The target was a tetratricopeptide repeat protein from an uncultured Acetatifactor species: MAGRLEEACAEAKEALRLDAEDINVLTMAGDLFSQTGECEKALSCWDRAYANDSTQISCLFSKAELYASMGRTEEAIGQYEEILAWLEGQGYNMELEGAHPRRRIQELRGEGCVPHSVQEIFPPIQAI

The starting design was an 85-residue minibinder: KRRLREPPNAGANPAYAYGFYLDFLAIVESPDATPEEVEEAYDVMEEFLRENDLDELIPVLRKNRKTKVDLKPFRELFLKRFFAQ

Modelled complex:
């Protein structure tokens, strides 16, 4: 595991050297830096990817969860609020696509209204 | 060029899978995406489904891919299946 991760990070660093502003390179590098604990490098990569293309919504999810893991709760909440605003602006179903960001915000605020069962938020698939 | 890239640890962290899913939708529902970008996104999503024990969703996705009919059935199944854990 660690050897493969170090190799992947080396490949990401080389790809960044070759094309520092390519969105795909930036998101790959951000993901890999987060796995190696290089958190500020990861956030920087995701920030640059999102700044270059604001349709890269996954960067906001990645930042939110990294902030949360670092204990930077208000920054994590801010990212999820931005995601919710995007979902609403695109016309997505807030009871479906919005459920996860809203649950995460509640959890991050320490509000005790999170269901004990995932089924209450994400009911089991019934039509398979 | 817009590319869908499979996130690391997606099976272990629902937030990464959710971001990947929204990136997928943003590409395949975009009026500006090229046919090549759309086909690549579907290929990457199918691979993700196989790698994450969500193979039962592949027929649903392929129906949408072929007919371009509403993604809603896939969207509902993906979110419920992947985040019901």
């Amino acid at each position: 595991m660690a050897g493969r991760l170090e190799e992947a990070c080396a490949e990401a660093k080389e790809a960044l050297r070759l094309d520092a502003e390519d969105i795909n390179v930036l998101t790959m590098a951000g993901d890999l830096f987060s796995q190696t604990g290089e958190c500020e490098k990861a956030l920087s990569c995701w920030d640059r990817a999102y700044a270059n293309d604001s349709t890269q919504i996954s960067c906001l999810f990645s930042k939110a969860e990294l902030y949360a893991s670092m204990g930077r709760t208000e920054e994590a909440i801010g990212q999820y609020e931005e995601i919710l605003a995007w979902l609403e602006g695109q016309g997505y179903n807030m009871e479906l696509e919005g459920a996860h960001p809203r649950r995460r915000i509640q959890e991050l605020r320490g509000e005790g209204c999170v269901p004990h069962s995932v089924q209450e938020i994400f009911p089991p698939i019934q039509a398979i | 060029k817009r590319r869908l890239r499979e996130p690391p640890n997606a099976g272990a962290n629902p937030a990464y899978a959710y971001g990947f899913y929204l990136d997928f939708l943003a590409i395949v529902e975009s009026p500006d995406a090229t046919p090549e970008e759309v086909e690549e996104a579907y290929d990457v999503m199918e691979e993700f489904l196989r790698e994450n024990d969500l193979d039962e969703l592949i027929p649903v996705l392929r129906k949408n891919r072929k007919t371009k009919v509403d993604l809603k059935p896939f969207r509902e199944l993906f979110l419920k299946r992947f985040f019901a854990q």

Its first helix lay against the target's Ile57, Phe61, Tyr92 and His100, its fourth reached Leu96 and Glu97, and its N-terminal loop ran past Asn24, Asp31 and Gln35. All structures and binding effects described here were computed, not measured.

We began with R3Q, at a binder loop arginine that rested on target Asn24. Predicted binding was essentially unchanged, and the starting design remained the incumbent, the best so far. Glutamine kept the contact in a shifted pose, suggesting that it needed no charge.

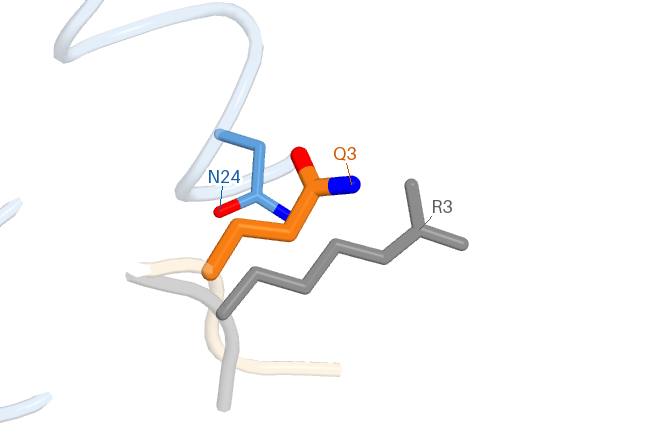
R3Q beside target Asn24, with the old side chain gray, the new one orange and the target blue. The close-ups each come from a single predicted structure, whose polar contacts are dashed; the discussion ignores those that don't recur across predictions.

Y18L replaced a first-helix tyrosine that lay against the target's Phe61, His100 and Pro101 and hydrogen-bonded to the Glu97 backbone. It was predicted to improve binding greatly and became the incumbent. Leucine gave up the hydrogen bond but kept the packing, and the pose shifted, bringing binder Leu22 against target Tyr92. The smaller side chain probably let the helix settle better.

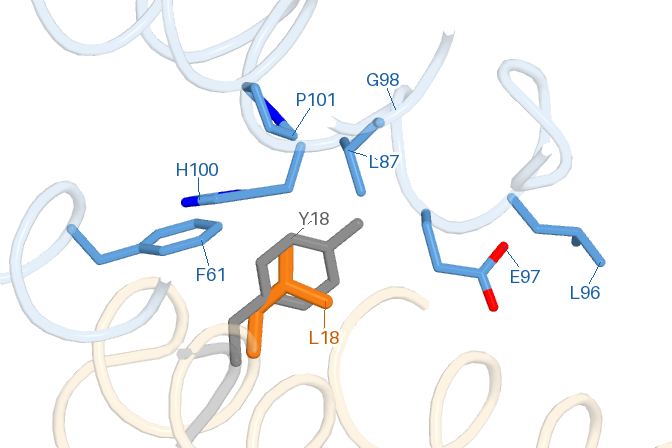
Y18L among target residues including Phe61, Glu97, His100 and Pro101.

Next came A15S with F83E. Binder Ala15 touched target Glu65, while Phe83, in the fourth helix, had no lasting contact. The pair was expected to help and was carried forward. Ser15 hydrogen-bonded to the target's Glu65, Tyr80 and His100, whereas Glu83 only grazed the surface. The hydroxyl was the likelier contributor, though this variant could not separate the two.

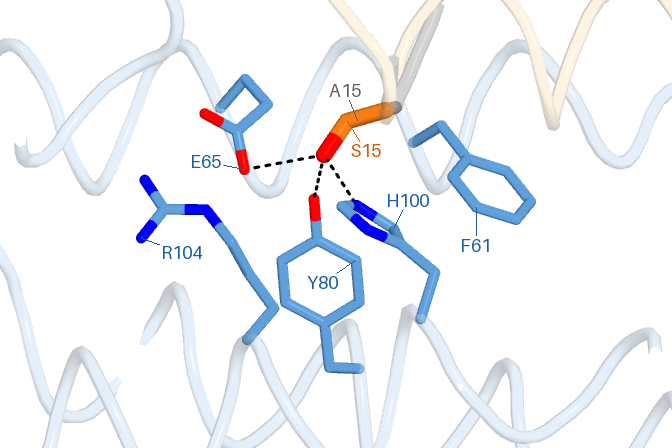
A15S with the target's Phe61, Glu65, Tyr80, His100 and Arg104.

N13F and P14V altered the entrance to the first helix, where the old residues brushed target Glu65 and His100, respectively. Together they were expected to hurt badly and were dropped. Val14 leaned on His100, but Phe13 found no stable partner. Asparagine and proline often help start a helix, and that support may have been lost.

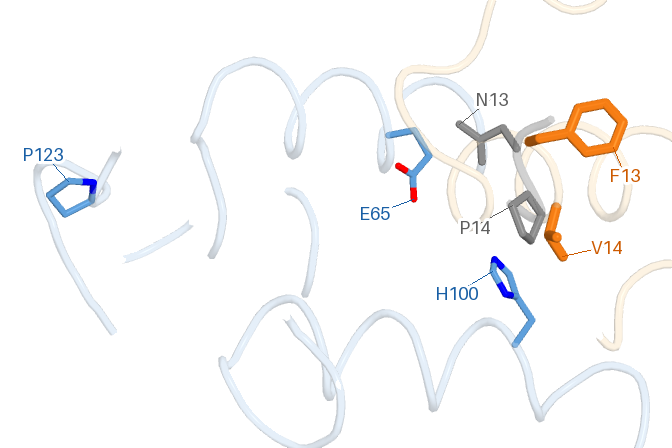
N13F and P14V near the target's Glu65, His100 and Pro123.

S30N changed a loop serine that made no regular contact with the target. It left predicted binding about level, and the incumbent stayed. Asparagine also remained clear of the interface, which probably explained the indifference.

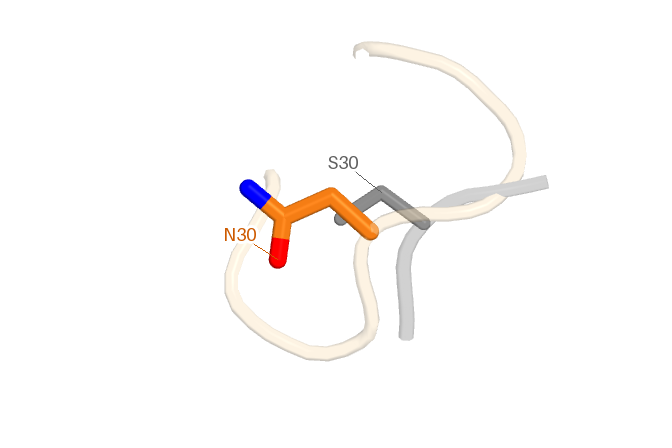
S30N, with no target residue close enough to draw.

A26L enlarged a first-helix alanine that skimmed target Thr55. It was predicted to impair binding and was set aside. Leucine reached both Thr55 and Trp86, but binder Pro8 came away from target Asp31 and Gln35. Extra bulk here may have disturbed the fit elsewhere.

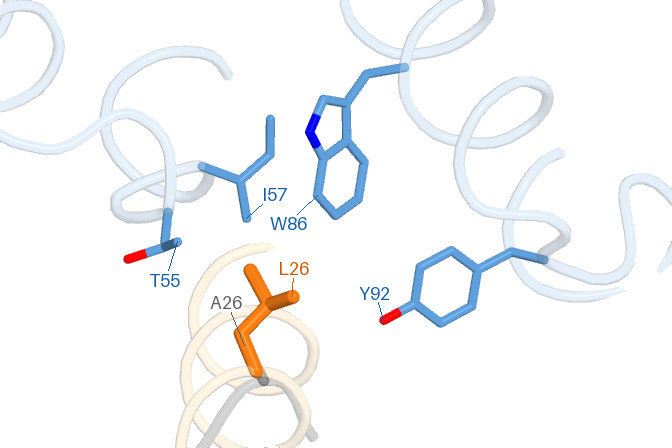
A26L near the target's Thr55, Ile57, Trp86 and Tyr92.

L22R replaced a leucine nestled among the target's Ile57, Phe61, Leu87 and Tyr92. The predicted harm was large, so leucine stayed. Arginine formed a salt bridge with target Glu97 but lost Phe61 and Tyr92. An ion pair apparently could not repay the cost of putting charge into this hydrophobic patch.

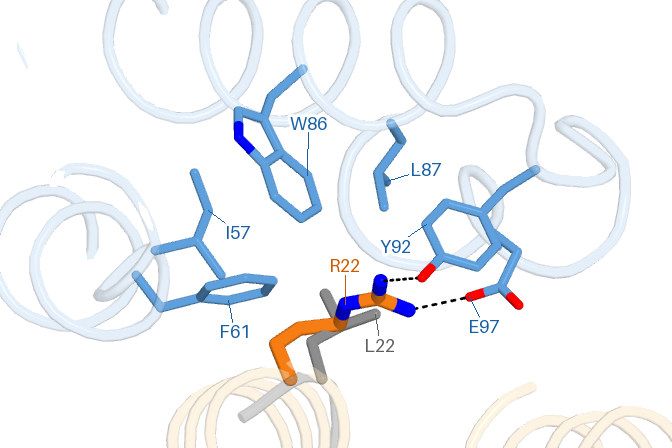
L22R among target residues including Ile57, Phe61, Leu87, Tyr92 and Glu97.

One variant combined Y16L, D23N, L25D and K66R. In the first helix, Tyr16 had touched target Ser62 and Glu65, Asp23 had hydrogen-bonded to Ser58 and the Ile57 backbone, and Leu25 had grazed Tyr92. Lys66, in the third helix, had no partner. The set was predicted to improve binding and became the incumbent.

Leu16 kept Ser62, Asn23 bonded to the Thr55 backbone, Asp25 hydrogen-bonded to Tyr92, and Arg66 stayed free. The binder's loop also changed partners: Lys1 paired with target Asp22, and Arg3 with Asp53, while its backbone bonded to Gln56. Better polar pairing may have helped, but no single mutation could be credited.

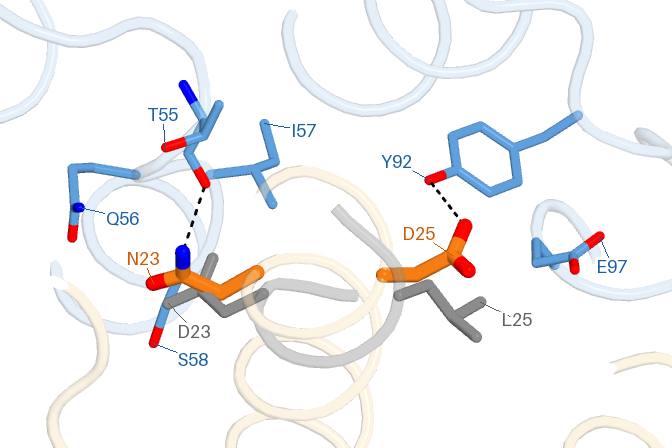
D23N and L25D near target residues including Thr55, Gln56, Ser58 and Tyr92.

L4I and A12G changed two loop residues without persistent target contacts. They were expected to hurt severely and were discarded. Ile4 just reached target Asn24, Gly12 touched nothing, and binder Arg3 lost its salt bridge. The mutated residues' contacts explained little, though the loop's preferred shape may have changed.

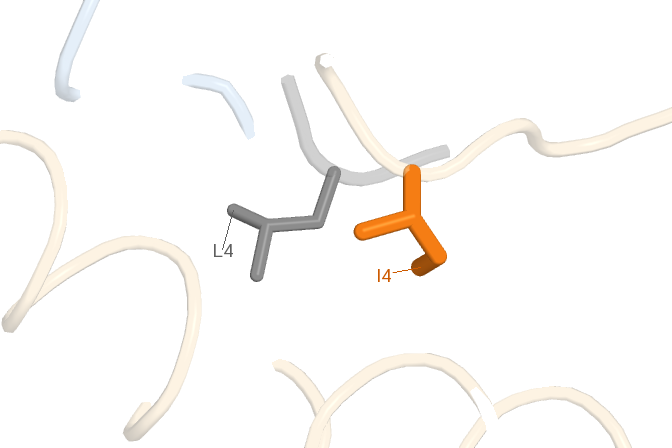
L4I, with no target residue near enough to show.

K1E, R2H, E6R and N9M all fell in that loop. Binder Lys1 had paired with target Asp22, Arg2 had rested on Asn24, Glu6 had brushed Asp31, and Asn9 had bonded to the Ile121 backbone and touched Pro123. This variant was predicted to impair binding greatly and was not kept. Met9 held only Pro123, and the other three made glancing contacts at most. Losing both the salt bridge and the backbone bond was a plausible cause.

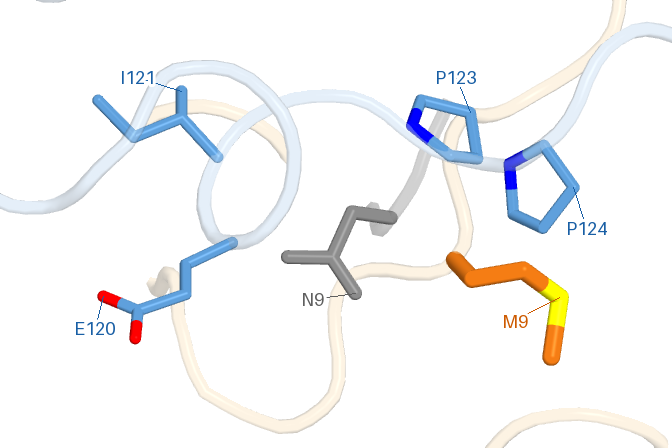
N9M beside the target's Glu120, Ile121, Pro123 and Pro124.

R3Y and P8D replaced the arginine paired with target Asp53 and the proline lying on Asp31 and Gln35. They were expected to hurt, and the incumbent stood. Tyr3 kept the backbone bond to Gln56 but lost the salt bridge. Asp8 hydrogen-bonded to Gln35 yet sat close to Asp31, where like charges probably repelled.

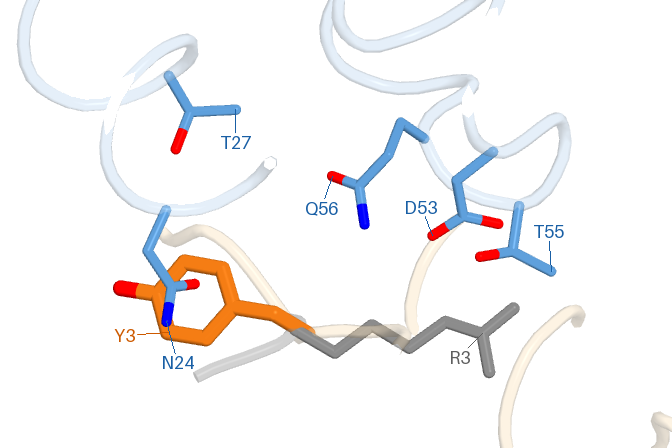
R3Y near target residues including Asn24, Asp53 and Gln56.

R3G came with E37N, at a second-helix glutamate that had no steady partner. Predicted binding was much impaired, and neither was retained. Gly3 lost target Asp53 and Gln56, Asn37 scarcely touched Val118, and the pose moved. A flexible glycine may have loosened the loop.

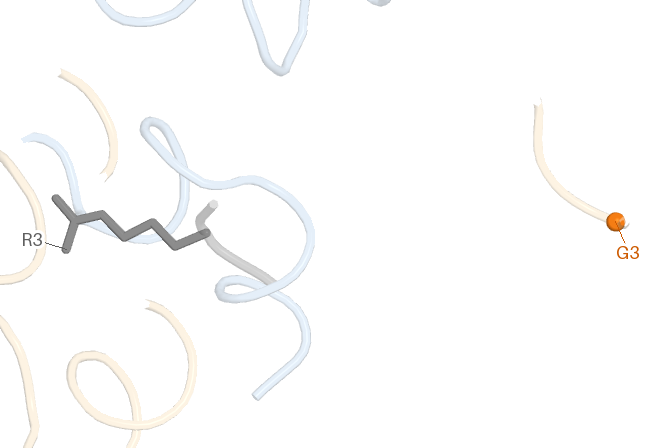
R3G, with the old binder laid onto the new pose and no target residue close enough to draw.

S15G removed the hydroxyl that bonded to the target's Glu65, Tyr80 and His100. It was expected to hurt, so serine remained. Glycine offered only a backbone bond to His100, and the binder's Lys1 and Arg3 lost their salt bridges. This supported a role for the hydroxyl, although glycine may also have weakened the helix.

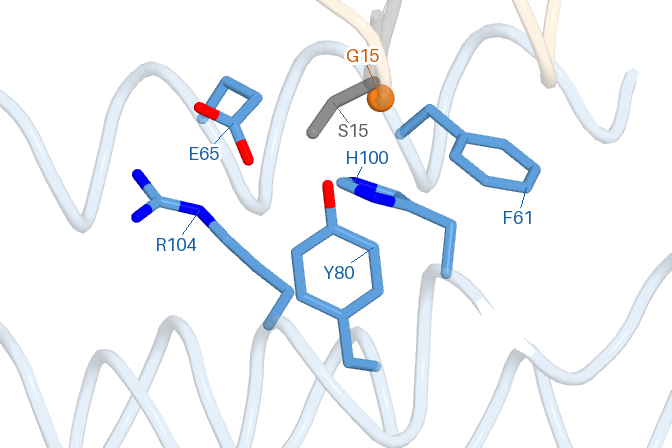
S15G with target residues including Glu65, Tyr80 and His100.

K1P, R3Q, R5A and E76F were tried together. Binder Lys1 and Arg3 had held target Asp22 and Asp53, Arg5 had engaged Asn24, Thr27 and Met28, and fourth-helix Glu76 had skimmed Leu96. The combination was predicted to impair binding severely and was rejected. No reliable arrangement of the complex emerged, so blaming the loss of three positive charges near an acidic surface was only an inference.

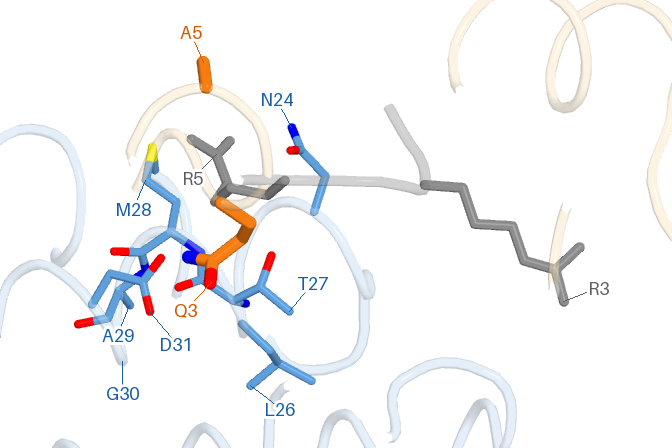
R5A and R3Q, laid onto the earlier design's pose, near target residues including Asn24, Thr27, Met28 and Asp31.

A26L returned in the newer incumbent, where alanine already sat against target Thr55 and Trp86. It was expected to hurt here too, and alanine stayed. Leucine gained no new partner, while binder Lys1 and Arg3 lost their salt bridges. Both backgrounds thus suggested limited room at this position.

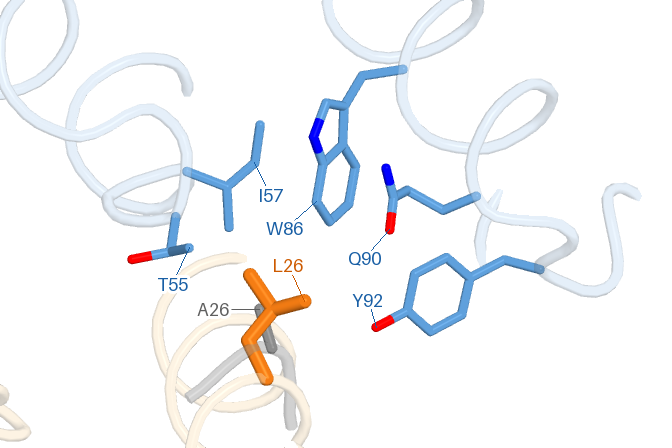
A26L with target residues including Thr55, Trp86 and Tyr92.

R3N and P7H replaced the partner of target Asp53 and a loop proline that brushed Asp31, Ser58 and Ser62. They were predicted to impair binding sharply and were left behind. Asn3 moved to target Asn24 and His7 lay on Asp31 and Phe122, but binder Asn9 lost its bond to Ile121. The new packing seemingly could not replace the loop's polar anchors.

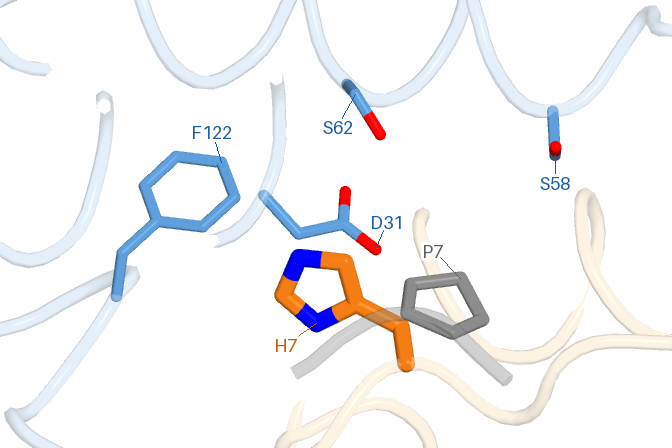
P7H near the target's Asp31, Ser58, Ser62 and Phe122.

R3K, R5E, S15I and L16H spanned loop and helix. The two arginines had held target Asp53 and the Asn24 region, Ser15 had bonded to Glu65, Tyr80 and His100, and Leu16 had touched Ser62. The set was expected to hurt greatly and was not adopted. Its placement on the target was too uncertain to give contacts, though the charge reversal and the lost hydroxyl were reasonable suspects.

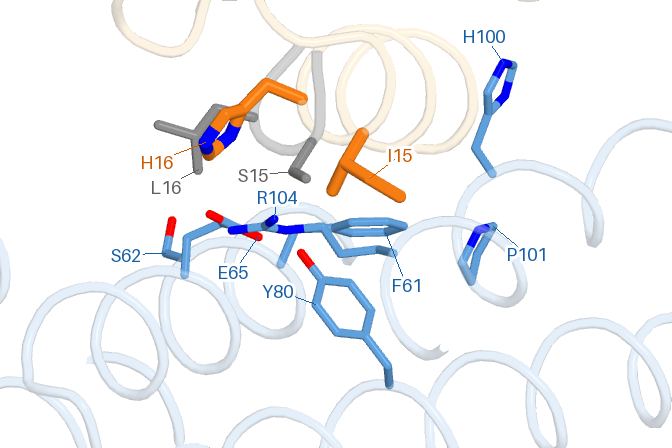
S15I and L16H, with target residues including Ser62, Glu65, Tyr80 and His100.

The best design overall carried A15S, Y16L, Y18L, D23N, L25D, K66R and F83E. It had a confidently modelled interface and was predicted to bind far better than the start.

Its sequence was: KRRLREPPNAGANPSLALGFYLNFDAIVESPDATPEEVEEAYDVMEEFLRENDLDELIPVLRKNRRTKVDLKPFRELFLKRFEAQ

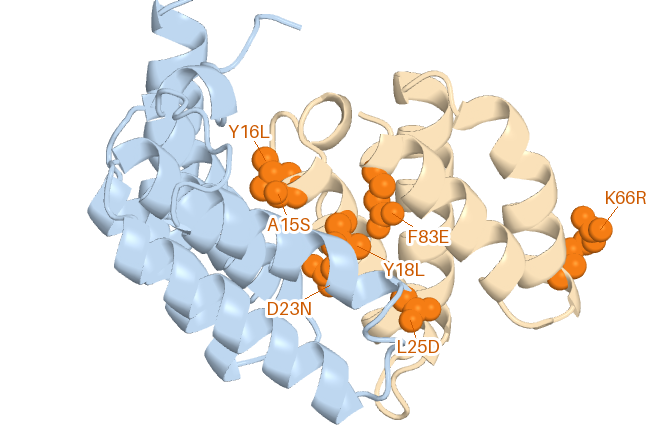
The whole final complex, with the target pale blue, the binder pale orange and side chains that differ from the start as orange spheres.

For this target, the predictions favored a first helix with leucines at 18 and 22, covering the hydrophobic surface around target Phe61. Beside them they favored small residues: serine at 15 for the target's Glu65, Tyr80 and His100, and alanine at 26 against Thr55 and Trp86. Binder Leu16, Asn23 and Asp25 lined this interface but were favored only as part of a group, while Arg75 and Leu79, never varied, held target Glu97 and Leu96.

In the binder's loop, the predictions favored keeping Lys1 and Arg3 opposite target Asp22 and Asp53, with Arg5, Pro8 and Asn9 as further anchors, though that evidence came from combined mutations. They argued against tyrosine at 18, arginine at 22, leucine at 26 and glycine at 15 and, less certainly, against acidic residues facing the target's aspartates or replacing the binder's Asn13 and Pro14.